# Fitting an antibody to the helical face of HPr

A protein surface that mixes exposed hydrocarbon with charged and polar groups poses a double problem: a binder has to cover the greasy side chains without stranding the polar ones away from water. The site on this target, an archaeal phosphocarrier protein HPr of the phosphotransferase system, set leucine, isoleucine and alanine beside arginines and amides.

The target sequence was: MKTLKVKVSNRSGLHARPAAVFVQTARKFKSRITVRKLDKAADSKNILQLLALGVDMGDEIEIVAEGPDEEEAIAELGKLLTEVLPSIDK

The starting antibody Fv was: VH: EVQLVQSGAEVKKPGSSVKVSCKASGYTFSDSYISWVRQAPGQGLEWMGVILLISGNTNYAQKFQGRVTITADESTSTAYMELSSLRSEDTAVYYCARIPEDYDTVFDYWGQGTLVTVSS VL: NFMLTQPHSVSESPGKTVTISCTRSSGDFGWFMFQWYQQRPGSAPTTVIYENNKRPSGVPDRFSGSIDSSSNSASLTISGLKTEDEADYYCQSLDTSTRAFVFGGGTKLTVL

Predicted structure:
Amino acid sequence: MKTLKVKVSNRSGLHARPAAVFVQTARKFKSRITVRKLDKAADSKNILQLLALGVDMGDEIEIVAEGPDEEEAIAELGKLLTEVLPSIDK
Amino acid sequence: EVQLVQSGAEVKKPGSSVKVSCKASGYTFSDSYISWVRQAPGQGLEWMGVILLISGNTNYAQKFQGRVTITADESTSTAYMELSSLRSEDTAVYYCARIPEDYDTVFDYWGQGTLVTVSS
Amino acid sequence: NFMLTQPHSVSESPGKTVTISCTRSSGDFGWFMFQWYQQRPGSAPTTVIYENNKRPSGVPDRFSGSIDSSSNSASLTISGLKTEDEADYYCQSLDTSTRAFVFGGGTKLTVL
């Protein structure tokens, strides 16, 4: 099991297009990947659950990956949140 | 096999409410979502709302916000759609449809439809 | 919400190929997953294409789907057209900004 805490810094958070990009990226991995915000959680591969989590800019989330590619999943999703999404969703 | 069986046709007066049931079988009810879609005579499909069964969260189309309530009873594997303040333009066939958890946003199984007629 | 625009009707002869378009209204939406449903008169819709180009079990391989991100559109193609394909066809997607499902207006396919 690998975890990463990230403060979301892109303008839209995990709504709309950024949420779609996040889900599609997560679906590349075999690992089970969960996004947590406070007491709530969402399956990162399920667009409806992720949108319902309500992650806004400035929110802290925890990504939990469990599976054969958990390290790669955390690395790529971490880069997505910290580098890619902030550059394309200003 | 997956089946969604809806309650029978209803005739309602303007200003009243209708509650349509959708009983699911052949799968684990809580592993899916139930959406409601209606179709007025000779018209296209119109999405009304969805319930995410694992959380109970709902989301409704803007047009129906304040008039529609979608609920579920896990113990009976039954979803419900209630539409209030009925008008003649609410005359339609009402469908429930399943969204499987692992296929994101596809309606993979549909109920047989329930005709609701609103007339004075 | 965005809109999904389909031609009102299309027609073609048996054995030929027809393509039904589904154009999403302007805007930059990242979610690019479309479904296609067939509805025969008096019946509930059934899925013929999901997630752009996948067929459920039992749907003939003459049904295919595609997307074109540059034109913000999806297409349903039916080759080897048969009279039994005469039906209404709806595209559908998700508006991630409102979490609303959106259906196209529907296309009546006539097989002459």

All structures and binding outcomes here were computed by a model, and none was measured experimentally. Residues are numbered sequentially along each chain, not by an antibody convention. A script chose the mutations, and each mutant was built from and compared with the current lead, the best design up to that point.

## The hydrophobic patch and target R27

The first mutant combined heavy-chain Y33D with light-chain M33Y and L94F. Heavy-chain Y33 had hydrogen-bonded to target N46 and rested on L48, light-chain M33 had grazed target R27, and light-chain L94 had covered target I47 and L48. The mutant scored above the starting design and became the current lead.

Light-chain F94 extended its reach to target L51, and light-chain Y33 hydrogen-bonded to target R27, while heavy-chain D33 only brushed target L48. Nearby, light-chain W31 left target V23 and I47 for R17, and light-chain F32 met target I47. Broader aromatic cover and the new hydrogen bond may have outweighed the lost contacts.

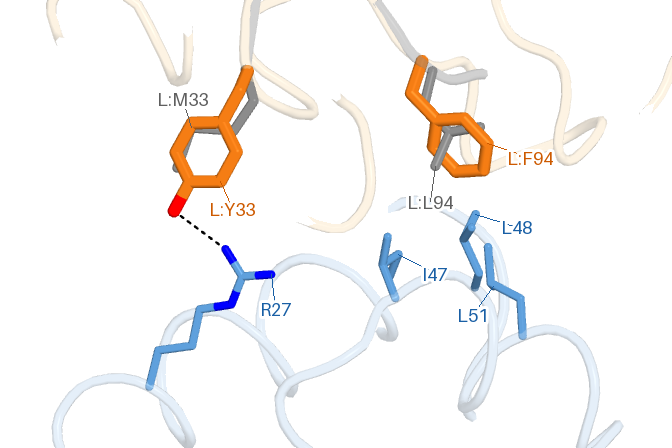
Light-chain L94F and M33Y are shown with target R27, I47, L48 and L51, with old side chains gray, new ones orange and target residues blue. These views use one predicted model apiece and draw its polar contacts as dashes; the description keeps to bonds found in a majority of the models.

Next came heavy-chain I99Q and D104S with light-chain R99N. Heavy-chain I99 had touched target L48, and light-chain R99 had touched target L51. Heavy-chain D104 had formed a salt bridge with target R27, lain against N46 and I47, and hydrogen-bonded to the I47 backbone. This set was predicted to be strongly deleterious. The model could not place the mutant reliably, but removing a charge pair while putting amides beside leucines was plausibly costly.

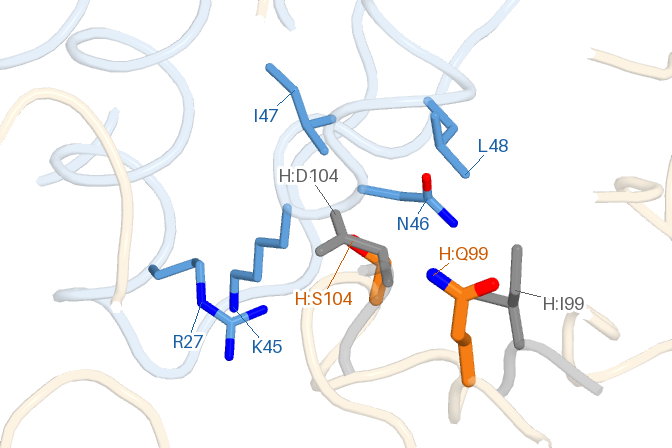
Heavy-chain D104S and I99Q are shown with target R27, K45, N46, I47 and L48.

Light-chain F32W, F94R and T96S were tried together. F32 had contacted target A20 and I47, and F94 had spanned the target's I47, L48 and L51 patch. T96 had touched target A16 and I47 and hydrogen-bonded to the A16 backbone. The mutant scored far below the current lead. No dependable binding geometry emerged, though placing a charged arginine against hydrocarbon was a likely liability.

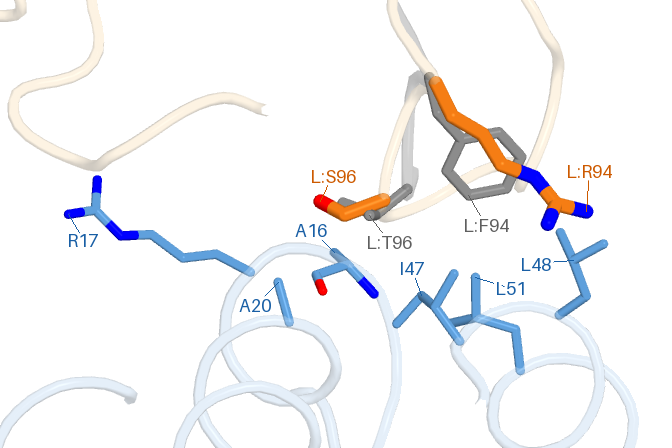
Light-chain T96S and F94R are overlaid on the earlier design's pose, beside target A16, R17, A20, I47, L48 and L51.

Heavy-chain L52M, at a leucine resting on target L48, was paired with light-chain F29I, at a residue without lasting target contact. The pair was predicted to bind much worse. Its position on the target was uncertain, so contacts could not explain why such conservative substitutions cost so much.

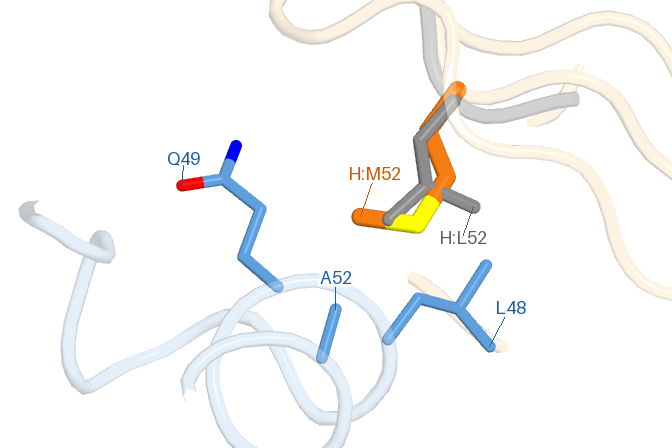
Heavy-chain L52M is shown with target L48, Q49 and A52.

## The light-chain loops around target A16 and L51

Light-chain Y33N and R99I replaced the tyrosine hydrogen-bonded to target R27 and the arginine lying against target L51. Predicted binding was far worse than for the current lead. Light-chain I99 still met target L51, but light-chain N33 scarcely reached target R27, and light-chain W31 shifted back to target V23 and I47. Asparagine was probably too short to keep the hydrogen bond, although its effect could not be separated from the loss of the arginine.

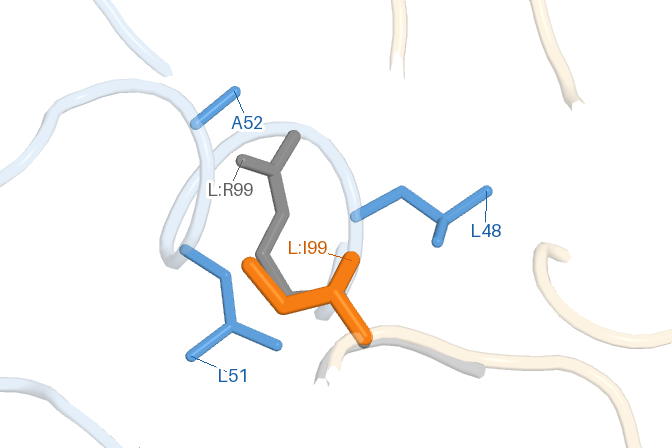
Light-chain R99I is shown with target L48, L51 and A52.

Another mutant carried light-chain F34Y, F94L and T96I. F34 had made no persistent target contact, F94 had covered the hydrophobic patch, and T96 had bonded to the backbone of target A16. It scored below the current lead. Light-chain Y34 stayed out of contact, and L94 fell short of target L51. Light-chain I96 touched target A16 and L51 but lacked the hydrogen bond and the I47 contact. The smaller side chain at position 94 may have sealed the patch less well.

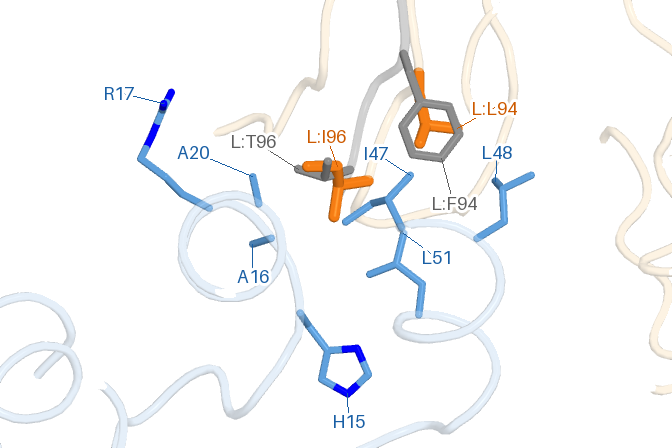
Light-chain T96I and F94L are shown with target H15, A16, R17, A20, I47, L48 and L51.

## Target R17, R27 and the surface between them

Heavy-chain D104A came with light-chain W31R and T96Q. The original residues had, respectively, paired with target R27, leaned on target R17 and bonded to target A16. The combination was predicted to be highly deleterious. The complex could not be modelled with confidence, but deleting an acid and adding a base near the target's arginines probably worsened the charge match.

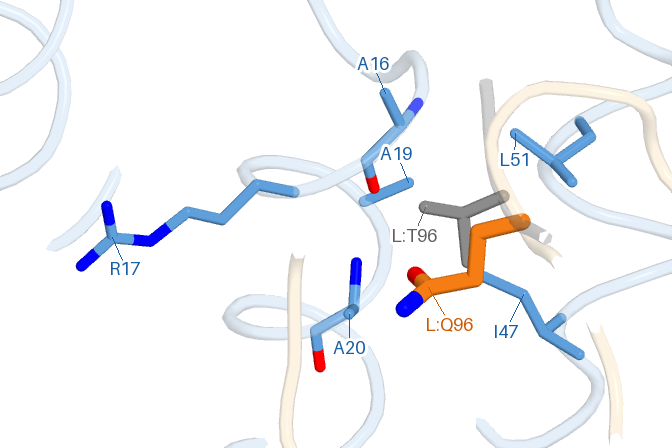
Light-chain T96Q is shown with target A16, R17, A19, A20, I47 and L51.

Heavy-chain D104M changed the same partner of target R27, alongside light-chain S97F, at a serine that had skimmed target A16. This mutant was predicted to bind worse. Light-chain F97 settled against target A16, and heavy-chain M104 touched target R27, N46 and I47 without the salt bridge or backbone hydrogen bond. Light-chain K54 also lay close to the like-charged target R27. Added packing apparently did not repay the lost polar interactions.

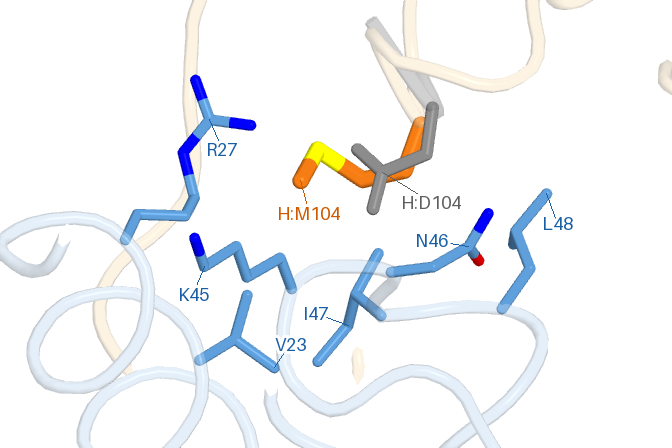
Heavy-chain D104M is shown with target V23, R27, K45, N46, I47 and L48.

Heavy-chain N57F and light-chain W31E and F94I altered residues that had contacted target A52, R17 and the hydrophobic patch, respectively. Together they were predicted to be deleterious. Heavy-chain F57 stayed on target A52, but light-chain E31 only grazed target R17 and A20, and light-chain I94 hardly met target L48. The glutamate formed no salt bridge, so aromatic packing seemed to have been given up for little return.

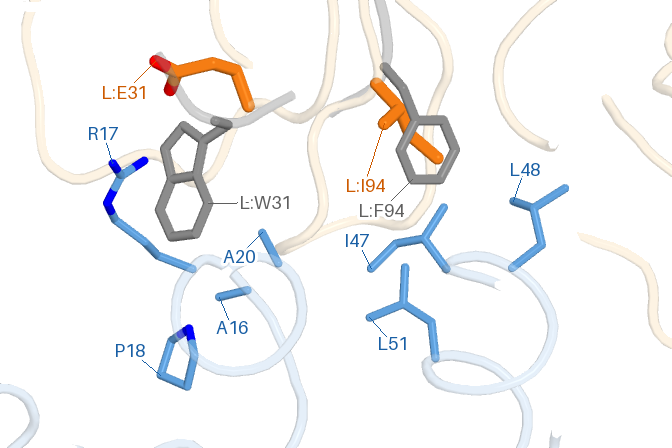
Light-chain W31E and F94I are shown with target A16, R17, P18, A20, I47, L48 and L51.

Heavy-chain L52Y and D104Y, with light-chain T96M, enlarged side chains that had engaged target L48, R27 and A16, respectively. The result scored far below the current lead. With no trustworthy arrangement to inspect, crowding and the missing acid remained only possible causes.

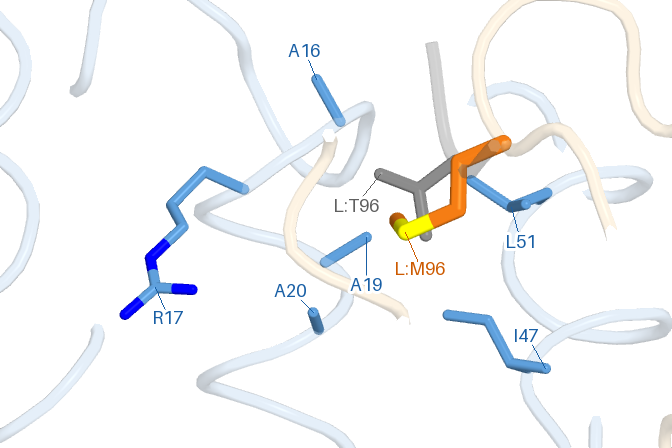
Light-chain T96M is shown with target A16, R17, A19, A20, I47 and L51.

Heavy-chain N57H and D104W replaced the asparagine on target A52 and the aspartate paired with target R27. Much worse binding was predicted. Heavy-chain H57 made only faint contact with target A52, whereas W104 spread across target V23, R27, K45, N46 and I47 and hydrogen-bonded to the K45 backbone. Even this broad footprint appeared to be a poor substitute for a well-placed negative charge.

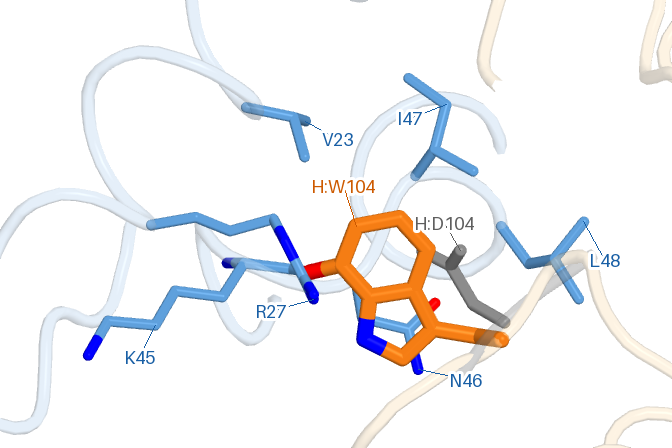
Heavy-chain D104W is shown with target V23, R27, K45, N46, I47 and L48.

## The loops surrounding target I47 and L48

Light-chain R99Q and F101P changed residues that had rested on target L51 and L48, respectively. The two were predicted to be severely deleterious in combination. The model found no convincing placement. Proline removed an aromatic ring from the patch and, by constraining the backbone, may also have distorted CDR-L3.

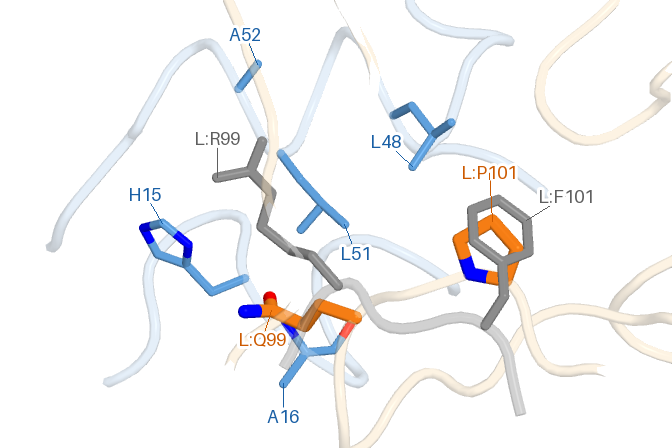
Light-chain R99Q and F101P are shown with target H15, A16, L48, L51 and A52.

Heavy-chain D102E, at a position without sustained target contact, accompanied light-chain F32L, at a ring that had touched target A20 and I47. The mutant was predicted to bind better, and both mutations passed into the current lead. Neither new side chain held a steady contact, but light-chain W31 moved from target R17 onto V23 and I47. The smaller leucine may have left room for its tryptophan neighbour on that nonpolar surface, although the glutamate could also have contributed.

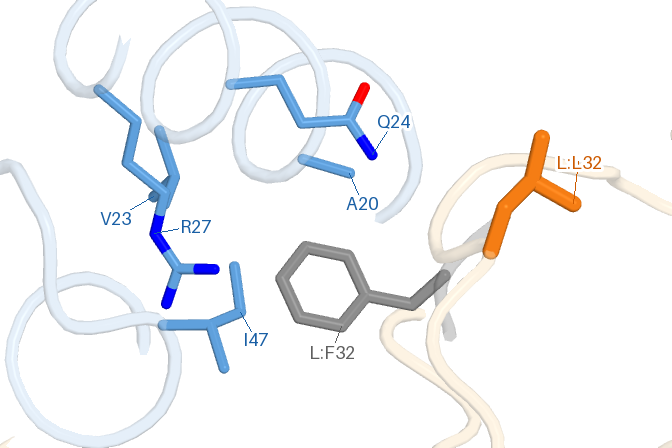
Light-chain F32L is shown with target A20, V23, Q24, R27 and I47.

Heavy-chain F107M was then combined with light-chain T96V. The phenylalanine had no regular target contact, and the threonine touched target A16 and I47, by now without its hydrogen bond. The pair was predicted to be beneficial and was carried into the current lead.

Light-chain V96 kept the same partners, heavy-chain M107 stayed off the target, and heavy-chain E101 came near the like-charged target D43. These contacts did not explain the gain. Valine, which resembles threonine in shape but lacks its hydroxyl, may have suited the nonpolar surroundings, or methionine may have adjusted the antibody's internal packing.

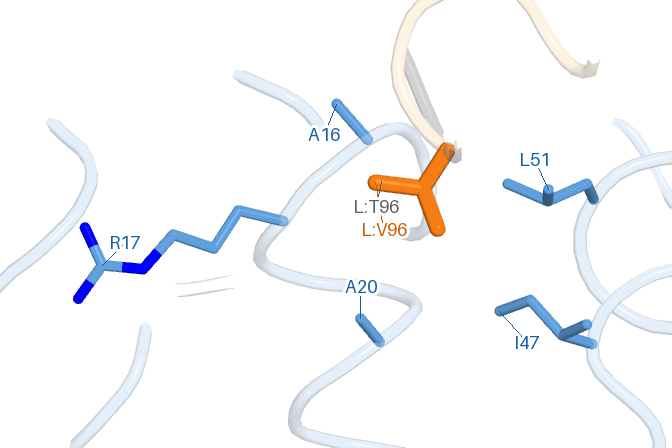
Light-chain T96V is shown with target A16, R17, A20, I47 and L51.

Light-chain Y33I and F94L replaced a tyrosine that now only brushed target Q24 and R27, and the phenylalanine over the hydrophobic patch. This mutant scored below the current lead. Light-chain I33 skimmed target R27, and L94 again missed target L51, although light-chain V96 reached it. Heavy-chain D104 also lost its packing against target I47. The result was consistent with a preference for a ring at light-chain position 94.

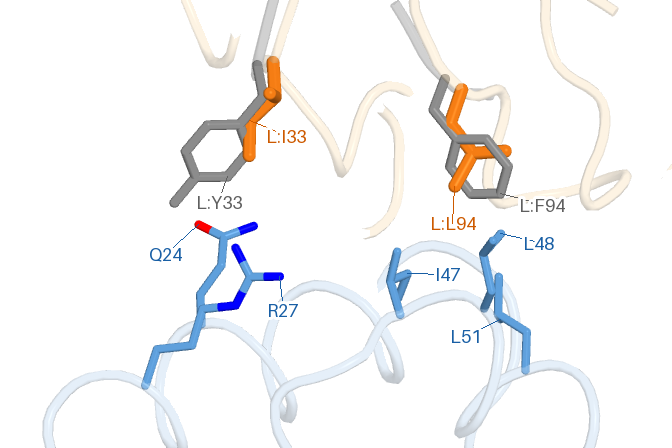
Light-chain F94L and Y33I are shown with target Q24, R27, I47, L48 and L51.

Heavy-chain D104M was also tried with light-chain W31S and R99Y. The aspartate had paired with target R27, the tryptophan had covered target A20, V23, R27 and I47, and the arginine had touched target L51. The mutant was predicted to bind far worse.

Heavy-chain M104 made packing contacts but no polar bonds, and light-chain S31 lost touch with the target. Light-chain L32 moved onto target A20 and I47, while light-chain Y99 touched target L48 and L51 and hydrogen-bonded to the L48 backbone. These additions presumably could not offset losing both the salt bridge and the tryptophan.

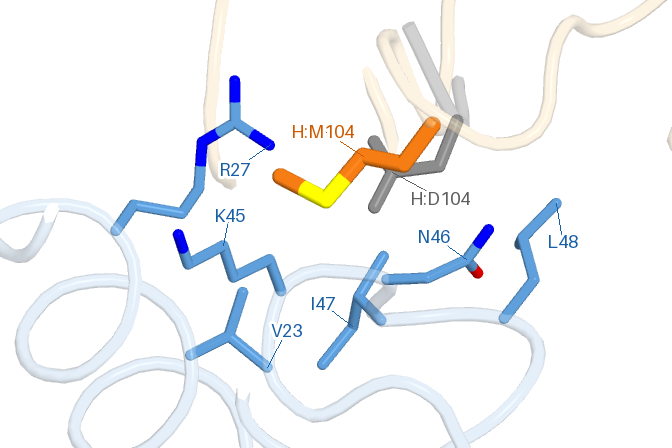
Heavy-chain D104M is shown with target V23, R27, K45, N46, I47 and L48.

## The whole interface

The best design carried heavy-chain Y33D, D102E and F107M with light-chain F32L, M33Y, L94F and T96V. It scored far above the starting antibody, and its interface was modelled with confidence.

Its sequence was: VH: EVQLVQSGAEVKKPGSSVKVSCKASGYTFSDSDISWVRQAPGQGLEWMGVILLISGNTNYAQKFQGRVTITADESTSTAYMELSSLRSEDTAVYYCARIPEEYDTVMDYWGQGTLVTVSS VL: NFMLTQPHSVSESPGKTVTISCTRSSGDFGWLYFQWYQQRPGSAPTTVIYENNKRPSGVPDRFSGSIDSSSNSASLTISGLKTEDEADYYCQSFDVSTRAFVFGGGTKLTVL

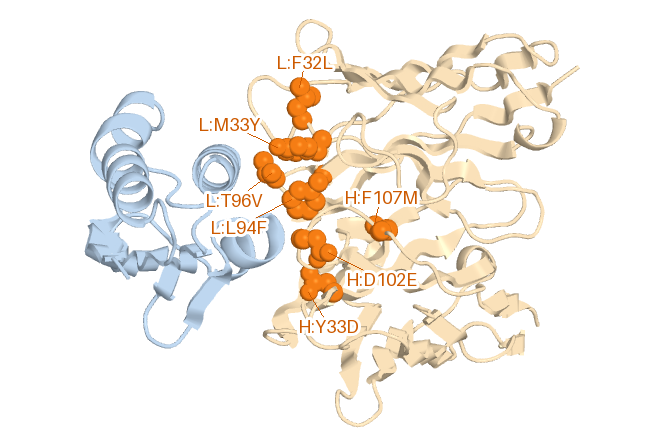
The whole final complex is shown with the target pale blue, the binder pale orange and side chains that differ from the start as orange spheres.

Because mutations always came in groups, preferences at single positions remained inferences. On the target's I47, L48 and L51 patch, the predictions favored hydrophobic cover: phenylalanine at light-chain position 94, supported by light-chain F101 and R99 and heavy-chain L52 and I99. Beside the patch they favored the large ring of light-chain W31 over target A20 and V23, a smaller neighbour at light-chain position 32, and a compact valine at light-chain position 96 against target A16.

For the target's arginines, the predictions favored acidic partners. Heavy-chain D104 and light-chain E51 paired with target R27, and light-chain D28 with target R17, though only D104 was varied. The predictions argued against trading that aspartate for a neutral side chain, small or bulky, removing the rings at light-chain positions 31, 94 and 101, or replacing light-chain R99 or heavy-chain L52. Overall, they favored close-fitting nonpolar side chains over the patch, with the surrounding salt bridges left intact.